# Minibinder mutations against an HD family phosphohydrolase

The target was an HD family phosphohydrolase from Erysipelotrichales.

Target sequence: MRKKLNTLMKTMIDYYEGDPKRIQHFIKVASLAKEIASLEDCDKEVMHLVEATGYVHDIGIRKAEKEVGYSTPKLQEEYGPDLAKEMMEKLHFKADFIDRVCFIVGHHHTIKAVDGLDFQIIIEADFLVNAYEDDMPKSAIINARDHFFKTASGIAIINAMFGLDK

Starting binder: MSRRERRIERILKDLEEEVLEEIKNASYYDLLYVFLVAKKEAENDPDYREVLLEVLEKLVKKMKPEEAEDIVKLVR

Predicted structure:
């Protein structure tokens, strides 16, 4: 599994060649998702799943931009799953693992679709990265923590990262 | 109609539709991400930014006041 995940990260770097903002974004999301999963005492399968999903969750953006000329959350969810599936099948990930990654990729901007701890961890990790990268106002960060963060570890991290509680 | 004008109309249609959908669903997280993704797209796309500001101005009163304030600060 470790070798497949390292290859997936490299494949995603090659896929986003020339786009350091996207590359750094998915590396940070995967890293934070692994950390939250570890602190939540998730098993190895969940830790591998959130790492893989972190790498590929934004895979739909480049195709949306090429086909449509821009991206939206709906377009990302539409284009992402088939691309993630094709990439991960070529790297010999198991079908049930791929199916779960593709489900999360296809719904990662649809909060009502969150149906498990693995998906919840991706939501929290992605928000942590975006909150800094997009210079979100502190009130929006507090609102997200209070209404959408559910893991104790993710809450501890958002508080520390943005100085929300003393 | 020019190619630029047709692109602007398409961006407007797509962005407005997604904003209205998330307002109807009362989904603050999803609404925030529509504008967050739009902000990212607008960084190097003046036409997209023009549409984003227009959509925000047009639809801000349909949002809850506290949500609207956050989104205005995000996009501005």
């Amino acid at each position: 599994m470790r070798k497949k995940l390292n290859t997936l990260m490299k494949t995603m770097i090659d896929y986003y060649e020339g786009d350091p903002k996207r590359i750094q974004h998915f590396i940070k999301v995967a890293s934070l998702a692994k950390e939250i999963a570890s602190l939540e005492d998730c098993d190895k399968e969940v830790m591998h799943l959130v790492e893989a999903t972190g790498y590929v969750h934004d895979i739909g953006i480049r195709k949306a931009e090429k086909e449509v000329g821009y991206s939206t959350p709906k377009l990302q969810e539409e284009y992402g799953p088939d691309l993630a599936k094709e990439m991960m099948e070529k790297l010999h990930f198991k079908a049930d693992f791929i199916d779960r990654v593709c489900f999360i990729v296809g719904h990662h901007h649809t909060i009502k679709a969150v149906d498990g701890l693995d998906f919840q961890i991706i939501i929290e990790a992605d928000f942590l990265v975006n909150a800094y990268e997009d210079d979100m106002p502190k009130s929006a960060i507090i609102n997200a923590r209070d209404h959408f963060f559910k893991t104790a570890s993710g809450i501890a991290i958002i508080n520390a990262m943005f100085g929300l509680d003393k | 109609m020019s190619r630029r004008e047709r692109r602007i109309e398409r961006i407007l249609k797509d962005l407005e539709e997604e904003v209205l959908e998330e307002i109807k669903n009362a989904s603050y997280y999803d609404l925030l991400y529509v504008f967050l993704v739009a902000k990212k797209e607008a960084e190097n796309d003046p036409d997209y930014r023009e549409v984003l500001l227009e959509v925000l101005e047009k639809l801000v009163k349909k949002m809850k006041p506290e949500e609207a304030e956050d989104i205005v600060k995000l996009v501005r």

All structures here were modeled, so every effect on binding is a prediction rather than a measurement.

## The target's Tyr70 loop and the binder's second helix

The first mutant combined R10Q, E17K and E67Y. The binder's Arg10, in helix 1, hydrogen-bonded to the backbone of target Val68 and both packed and made a backbone hydrogen bond with target Tyr70. Glu17 and Glu67 had no steady partners. The mutant came out ahead in the prediction and became the parent. Gln10 kept only the backbone bond, and Lys17 and Tyr67 made no lasting contacts. The contacts did not explain the gain, and no single mutation could be credited.

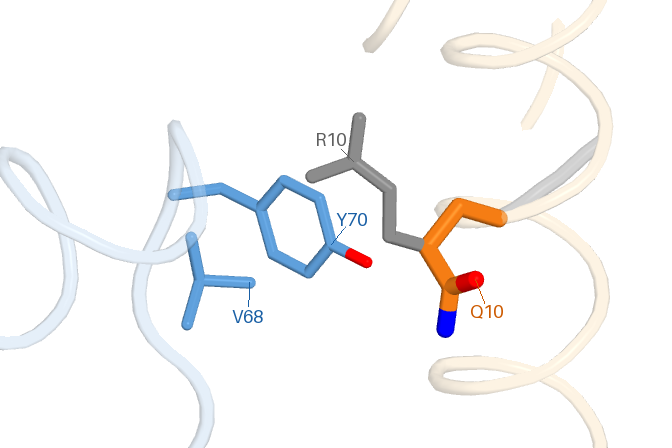
R10Q beside target Val68 and Tyr70, with the old side chain in gray, the new one in orange and target residues in blue. Here and below, any dashes link polar atoms that lie close in one sampled model; the text follows the consensus of the predictions, so the two can differ.

Y29K, L36K and K40D all fell in helix 2. Binder Tyr29 lay against target Ile111, Ile123, Phe127 and Phe148, Leu36 against Asn130, Asp134 and Met136, and Lys40 formed a salt bridge with Asp134. This set was strongly disfavored by the calculation, which found no reliable complex. Putting a lysine among hydrophobic residues and an aspartate beside another acid could each have been costly.

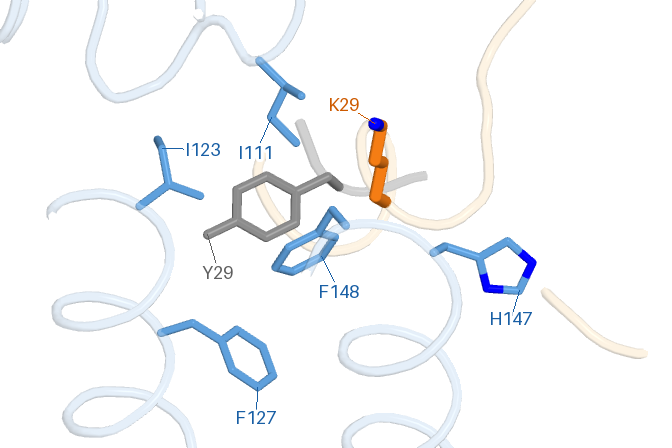
Y29K with target Ile111, Ile123, Phe127, His147 and Phe148.

## Contacts around target Ser139 and Thr72

Next came I11A, E21M and D70M. On the binder, Ile11 rested on target Tyr70, Glu21 grazed Lys74, and Asp70 in helix 4 hydrogen-bonded to Ser139 while packing against Ser139 and Ala140. The mutant scored far below the parent, and its placement was uncertain. Alanine offers less packing surface and methionine cannot replace a carboxylate's hydrogen bonding, so either loss may have mattered.

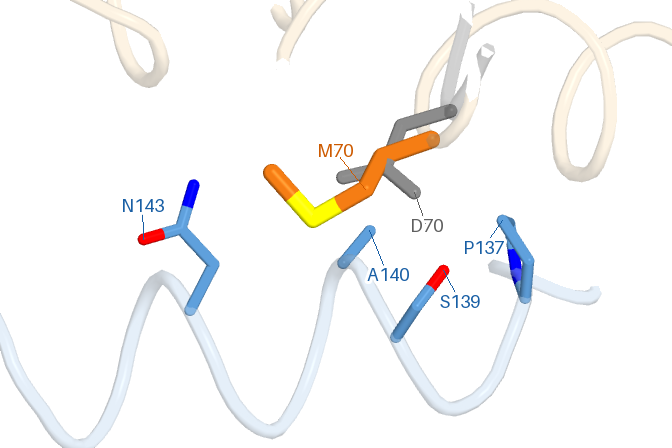
D70M laid onto the parent's pose, near target Pro137, Ser139, Ala140 and Asn143.

D70P changed only that aspartate, the partner of target Ser139 and Ala140. It came out far behind in the prediction. Pro70 still touched Ala140, but the Ser139 bond was gone, as was the packing of binder Leu32 on target Met136. Losing the polar contact probably hurt, and proline, which lacks a backbone NH, may also have strained helix 4.

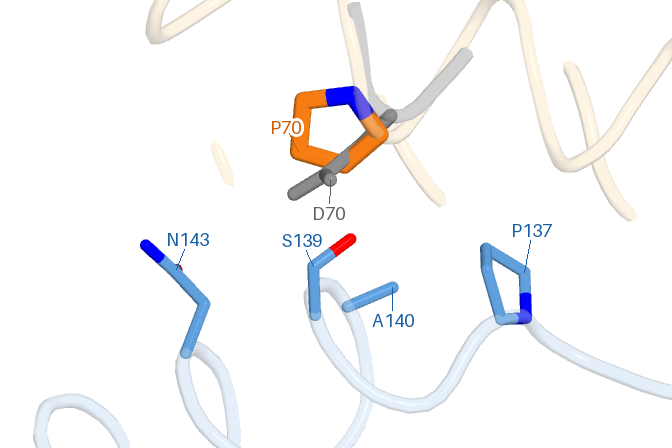
D70P with target Pro137, Ser139, Ala140 and Asn143.

E18R replaced a helix 1 glutamate that hydrogen-bonded to target Thr72 and the backbone of Lys74, and packed on both. The calculation disfavored it heavily and could not settle on a binding mode. A carboxylate suits a site offering hydroxyl and backbone NH donors beside a lysine. Arginine is itself a donor and positively charged, which likely made it a poor match.

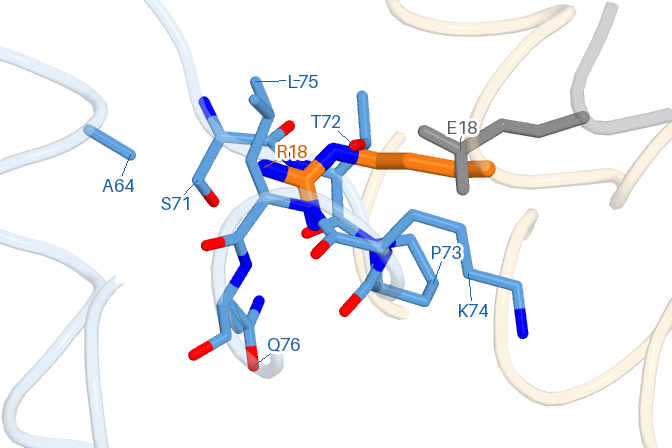
E18R overlaid on the parent's pose, with target Ser71, Thr72, Pro73 and Lys74.

Another mutant carried Y28R, Y29L and E43Y, all in helix 2. Binder Tyr28 packed on target Asn143 and Phe148, Tyr29 occupied the hydrophobic patch around Ile111 and Ile123, and Glu43 paired with Lys21. It scored well below the parent, with no trustworthy pose. Removing both aromatic rings from around Phe148 was a plausible cause, though the mutations were not separated.

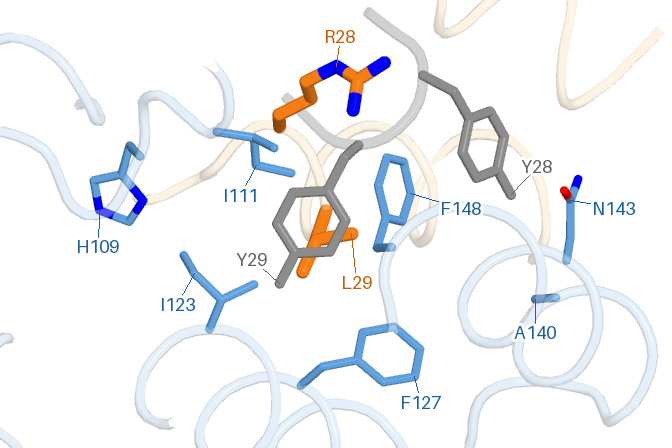
Y29L and Y28R with target Ile111, Ile123, Phe127, Asn143 and Phe148.

E18H, D30H and D70W replaced three binder acids. Glu18 held target Thr72 and Lys74, Asp70 held Ser139, and Asp30 in helix 2 packed on Thr110 and Ile111 and bonded to the Ile111 backbone. In the prediction this mutant fell far behind, and it could not be placed with confidence. Bulky rings may have been unable to reproduce the carboxylates' hydrogen bonds.

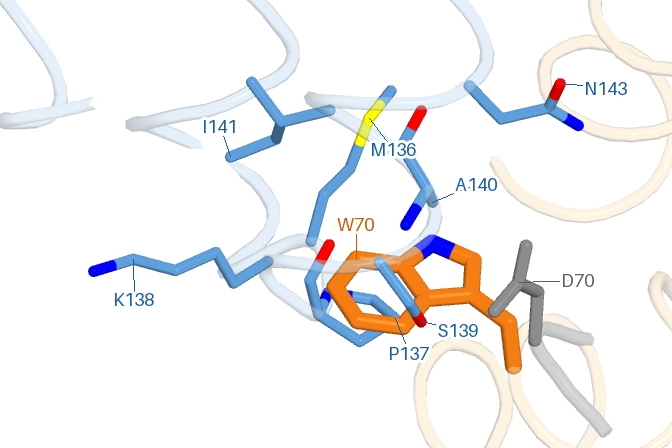
D70W laid onto the parent's pose, near target Pro137, Ser139, Ala140 and Asn143.

## The middle of helix 2 and its flanks

V37H altered a binder valine that sat against target Thr72 and Pro73. The mutant scored below the parent. His37 packed on Pro73 and His109 and gained hydrogen bonds to Gln76 and His109, but left Thr72. Meanwhile, binder Tyr29 lost its contact with target Phe127 and its bond to the Ile123 backbone. The larger side chain may have nudged the helix, costing more than its new bonds returned.

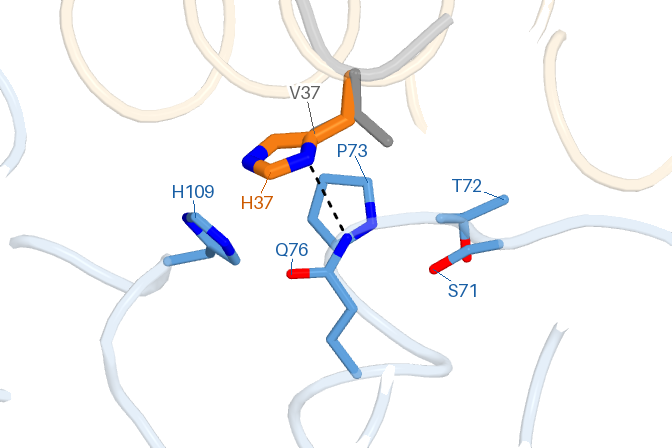
V37H with target Thr72, Pro73, Gln76 and His109.

E18P, E43S and D70E were tried together, at the binder residues that engaged target Thr72 and Lys74, Lys21, and Ser139, respectively. The combination was sharply disfavored by the calculation and yielded no dependable structure of the complex. Proline would have removed the Glu18 hydrogen bonds and could have bent helix 1. That left it unknown whether the conservative D70E was tolerable alone.

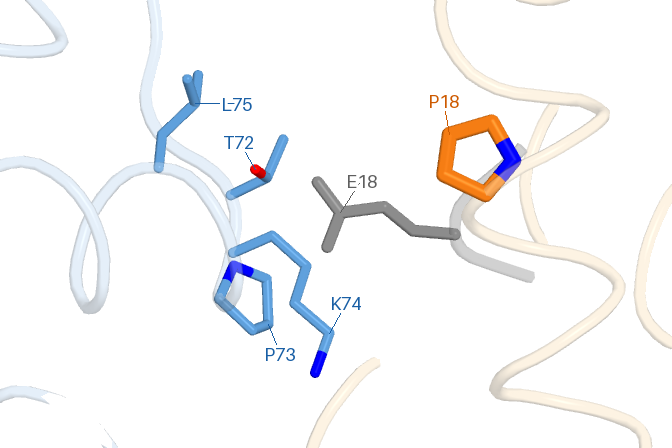
E18P overlaid on the parent's pose, with target Thr72, Pro73, Lys74 and Leu75.

The next set was N25W, Y29I and L74N. Binder Asn25 only brushed target Lys112, Tyr29 sat in the Ile111 and Ile123 patch, and Leu74 in helix 4 leaned on Met136. The prediction put this mutant far behind, again without a credible pose. Isoleucine is hydrophobic but lacks tyrosine's reach and hydroxyl, while asparagine is a poor packing partner for methionine. Either could have contributed, as could the bulky tryptophan.

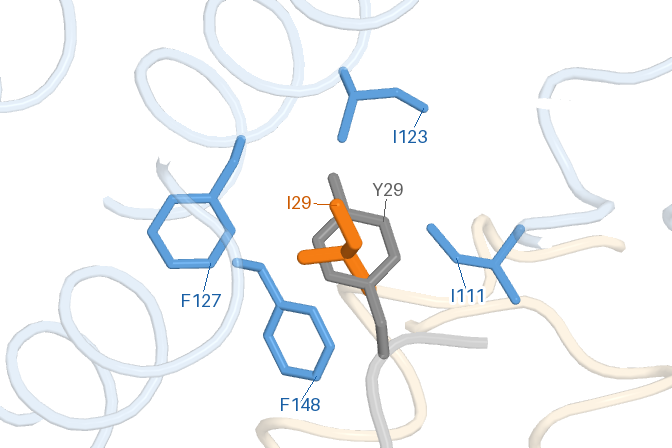
Y29I with target Ile111, Ile123, Phe127 and Phe148.

L36Q put an amide in place of the binder leucine that packed on target Asn130, Asp134 and Met136. It was disfavored by the calculation. Gln36 stayed on Met136 and hydrogen-bonded to Asp134, but no longer touched Asn130. Binder Tyr33 also lost Asn130, although it gained a bond to target Asp126. Leucine's nonpolar bulk seemed to serve this spot better than an added polar contact.

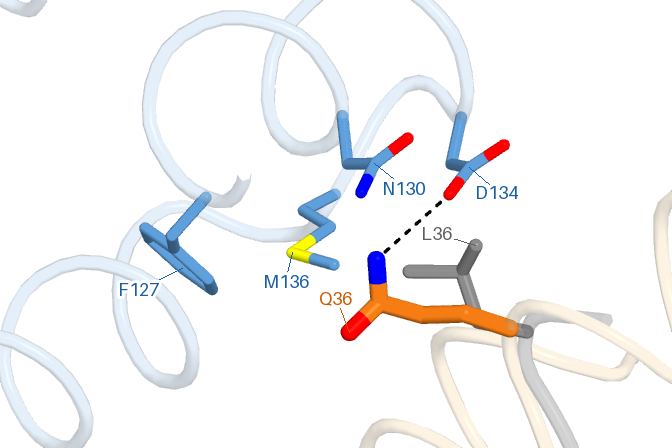
L36Q with target Phe127, Asn130, Asp134 and Met136.

## The rim near target Lys21

E43K reversed the charge of the binder residue that formed a salt bridge with target Lys21. This mutant scored above the parent and replaced it. Lys43 now sat near a like charge, so the local contact did not explain the result. Farther away, binder Tyr28 gained packing on target Ala144 and His147 and a bond to the Ala140 backbone, while Tyr29 let go of Phe127. A small shift in how the helix sat may have outweighed the lost salt bridge.

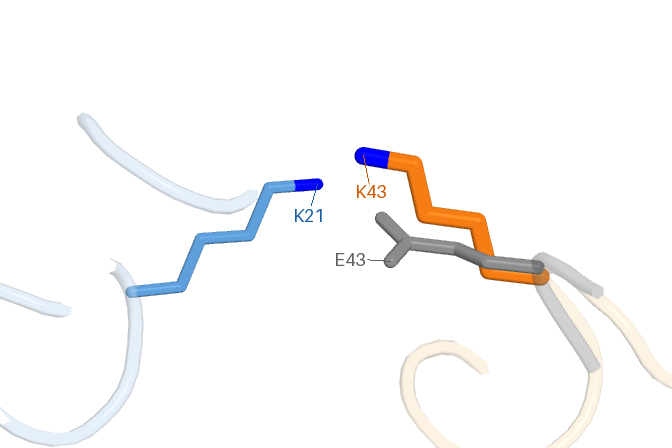
E43K beside target Lys21.

E18K, K39E and Y48F were made on this new parent. Binder Glu18 still engaged target Thr72 and Lys74, Lys39 hydrogen-bonded to the Asp134 backbone, and Tyr48 in helix 3 packed on Tyr70. The mutant came out far behind in the prediction, with no convincing docked arrangement. Both charge reversals would have put like charges together, near target Lys74 and Asp134, which seemed a likelier cause than the missing hydroxyl.

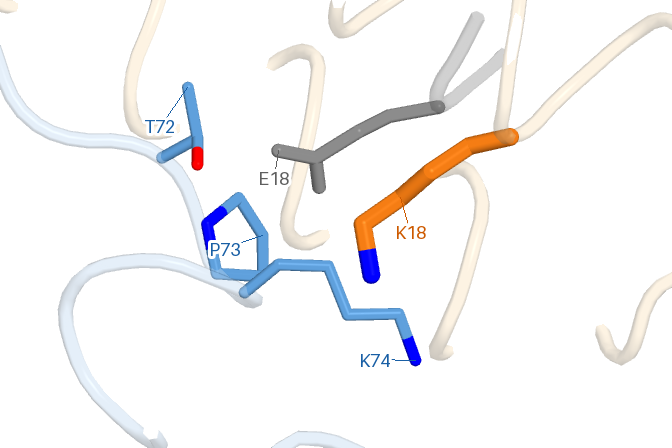
E18K laid onto the parent's pose, with target Thr72, Pro73 and Lys74.

E18Y and L74W were then combined with the reversion K43E. In the parent, Glu18 bonded to target Thr72, Leu74 packed on Met136 and Pro137, and Lys43 lay near Lys21. The result scored far below the parent. Tyr18 merely skimmed the surface around target Pro73 and Lys74, Glu43 did not recover its salt bridge, and Trp74 kept the leucine's partners. Losing the Thr72 bond was the leading suspect, given E18R, but undoing E43K may have added to the drop.

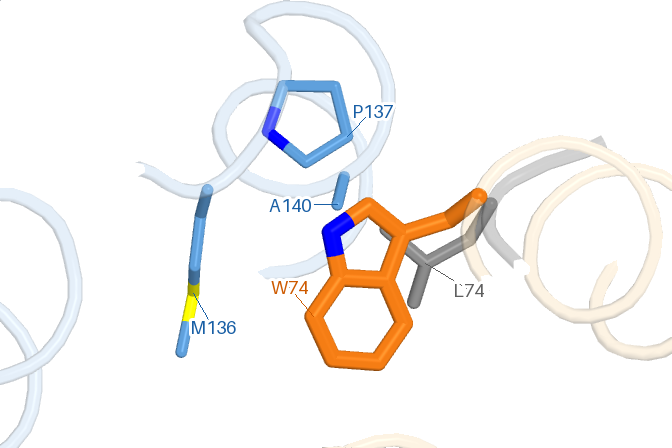
L74W with target Met136, Pro137 and Ala140, the old binder laid onto the new pose.

## Packing on target Tyr70 and Phe148

Y48V shortened the helix 3 tyrosine that packed on target Tyr70. The calculation disfavored it by a wide margin. Val48 hardly reached Tyr70, and distant contacts disappeared too, including binder Tyr33's bond to target Asp126 and binder Asp70's packing on Ser139. The large ring probably helped to brace the whole binder in position.

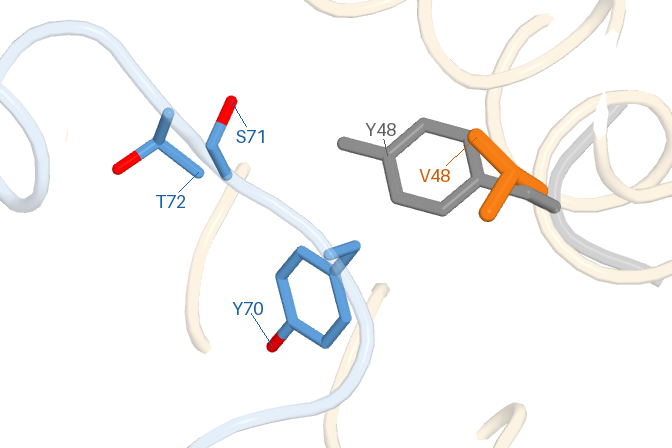
Y48V with target Tyr70, Ser71 and Thr72.

Y28M, V34F and L36V changed helix 2 together. Binder Tyr28 bonded to the target's Ala140 backbone and packed on Asn143, Ala144, His147 and Phe148. Val34 made glancing contact with Pro73, and Leu36 covered Asn130, Asp134 and Met136. This mutant came out well behind in the prediction. Phe34 did pack on Pro73, but Met28 retained only Asn143 and Phe148, and Val36 only Asn130. The reduced coverage at those two positions likely outweighed the new packing.

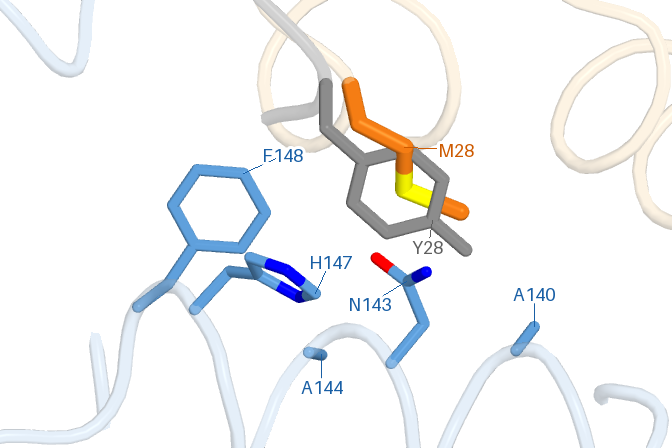
Y28M with target Ala140, Asn143, Ala144, His147 and Phe148.

## What this target wants from a binder

The best design carried R10Q, E17K, E43K and E67Y. It scored above the starting binder and had a confidently modeled interface, in which its Tyr67 had come to rest on target His147.

Final binder: MSRRERRIEQILKDLEKEVLEEIKNASYYDLLYVFLVAKKEAKNDPDYREVLLEVLEKLVKKMKPEYAEDIVKLVR

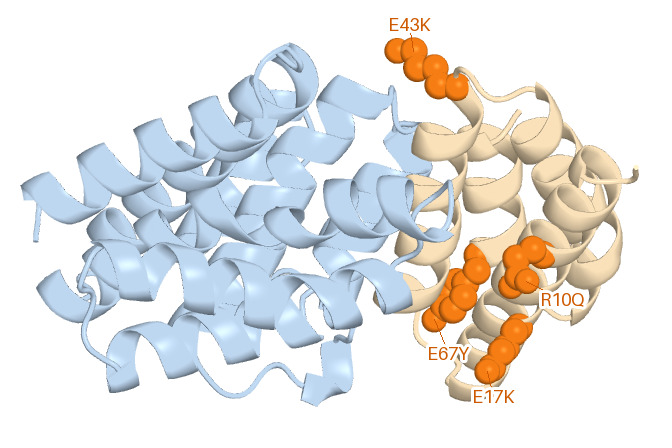
The whole final complex, with the target in pale blue, the binder in pale orange and the side chains that differ from the start as orange spheres.

The predictions favored a helix 2 that combined aromatic and aliphatic packing. Binder Tyr28 and Tyr29 covered the target's Phe148 region and Ile111/Ile123 patch, although they were only ever replaced alongside other residues. Single mutations supported leucine at position 36 against target Met136, a compact valine at 37 against Thr72 and Pro73, and a large ring at 48 against Tyr70.

Around that core, the models favored hydrogen-bond acceptors: binder Glu18 for target Thr72, and binder Asp70 for Ser139. Every mutant that changed either fell far behind. Binder Asp30, Tyr33, Lys39 and Lys40 supplied further polar contacts with target Ile111, Asp126, Asn130 and Asp134, but none was tested alone. At the rim, lysine was preferred over glutamate at binder position 43, despite the nearby target Lys21.

The calculations argued against a positive charge at binder position 18, proline at 70, a small side chain at 48, and trading the nonpolar packing at 36 or 37 for extra hydrogen bonds.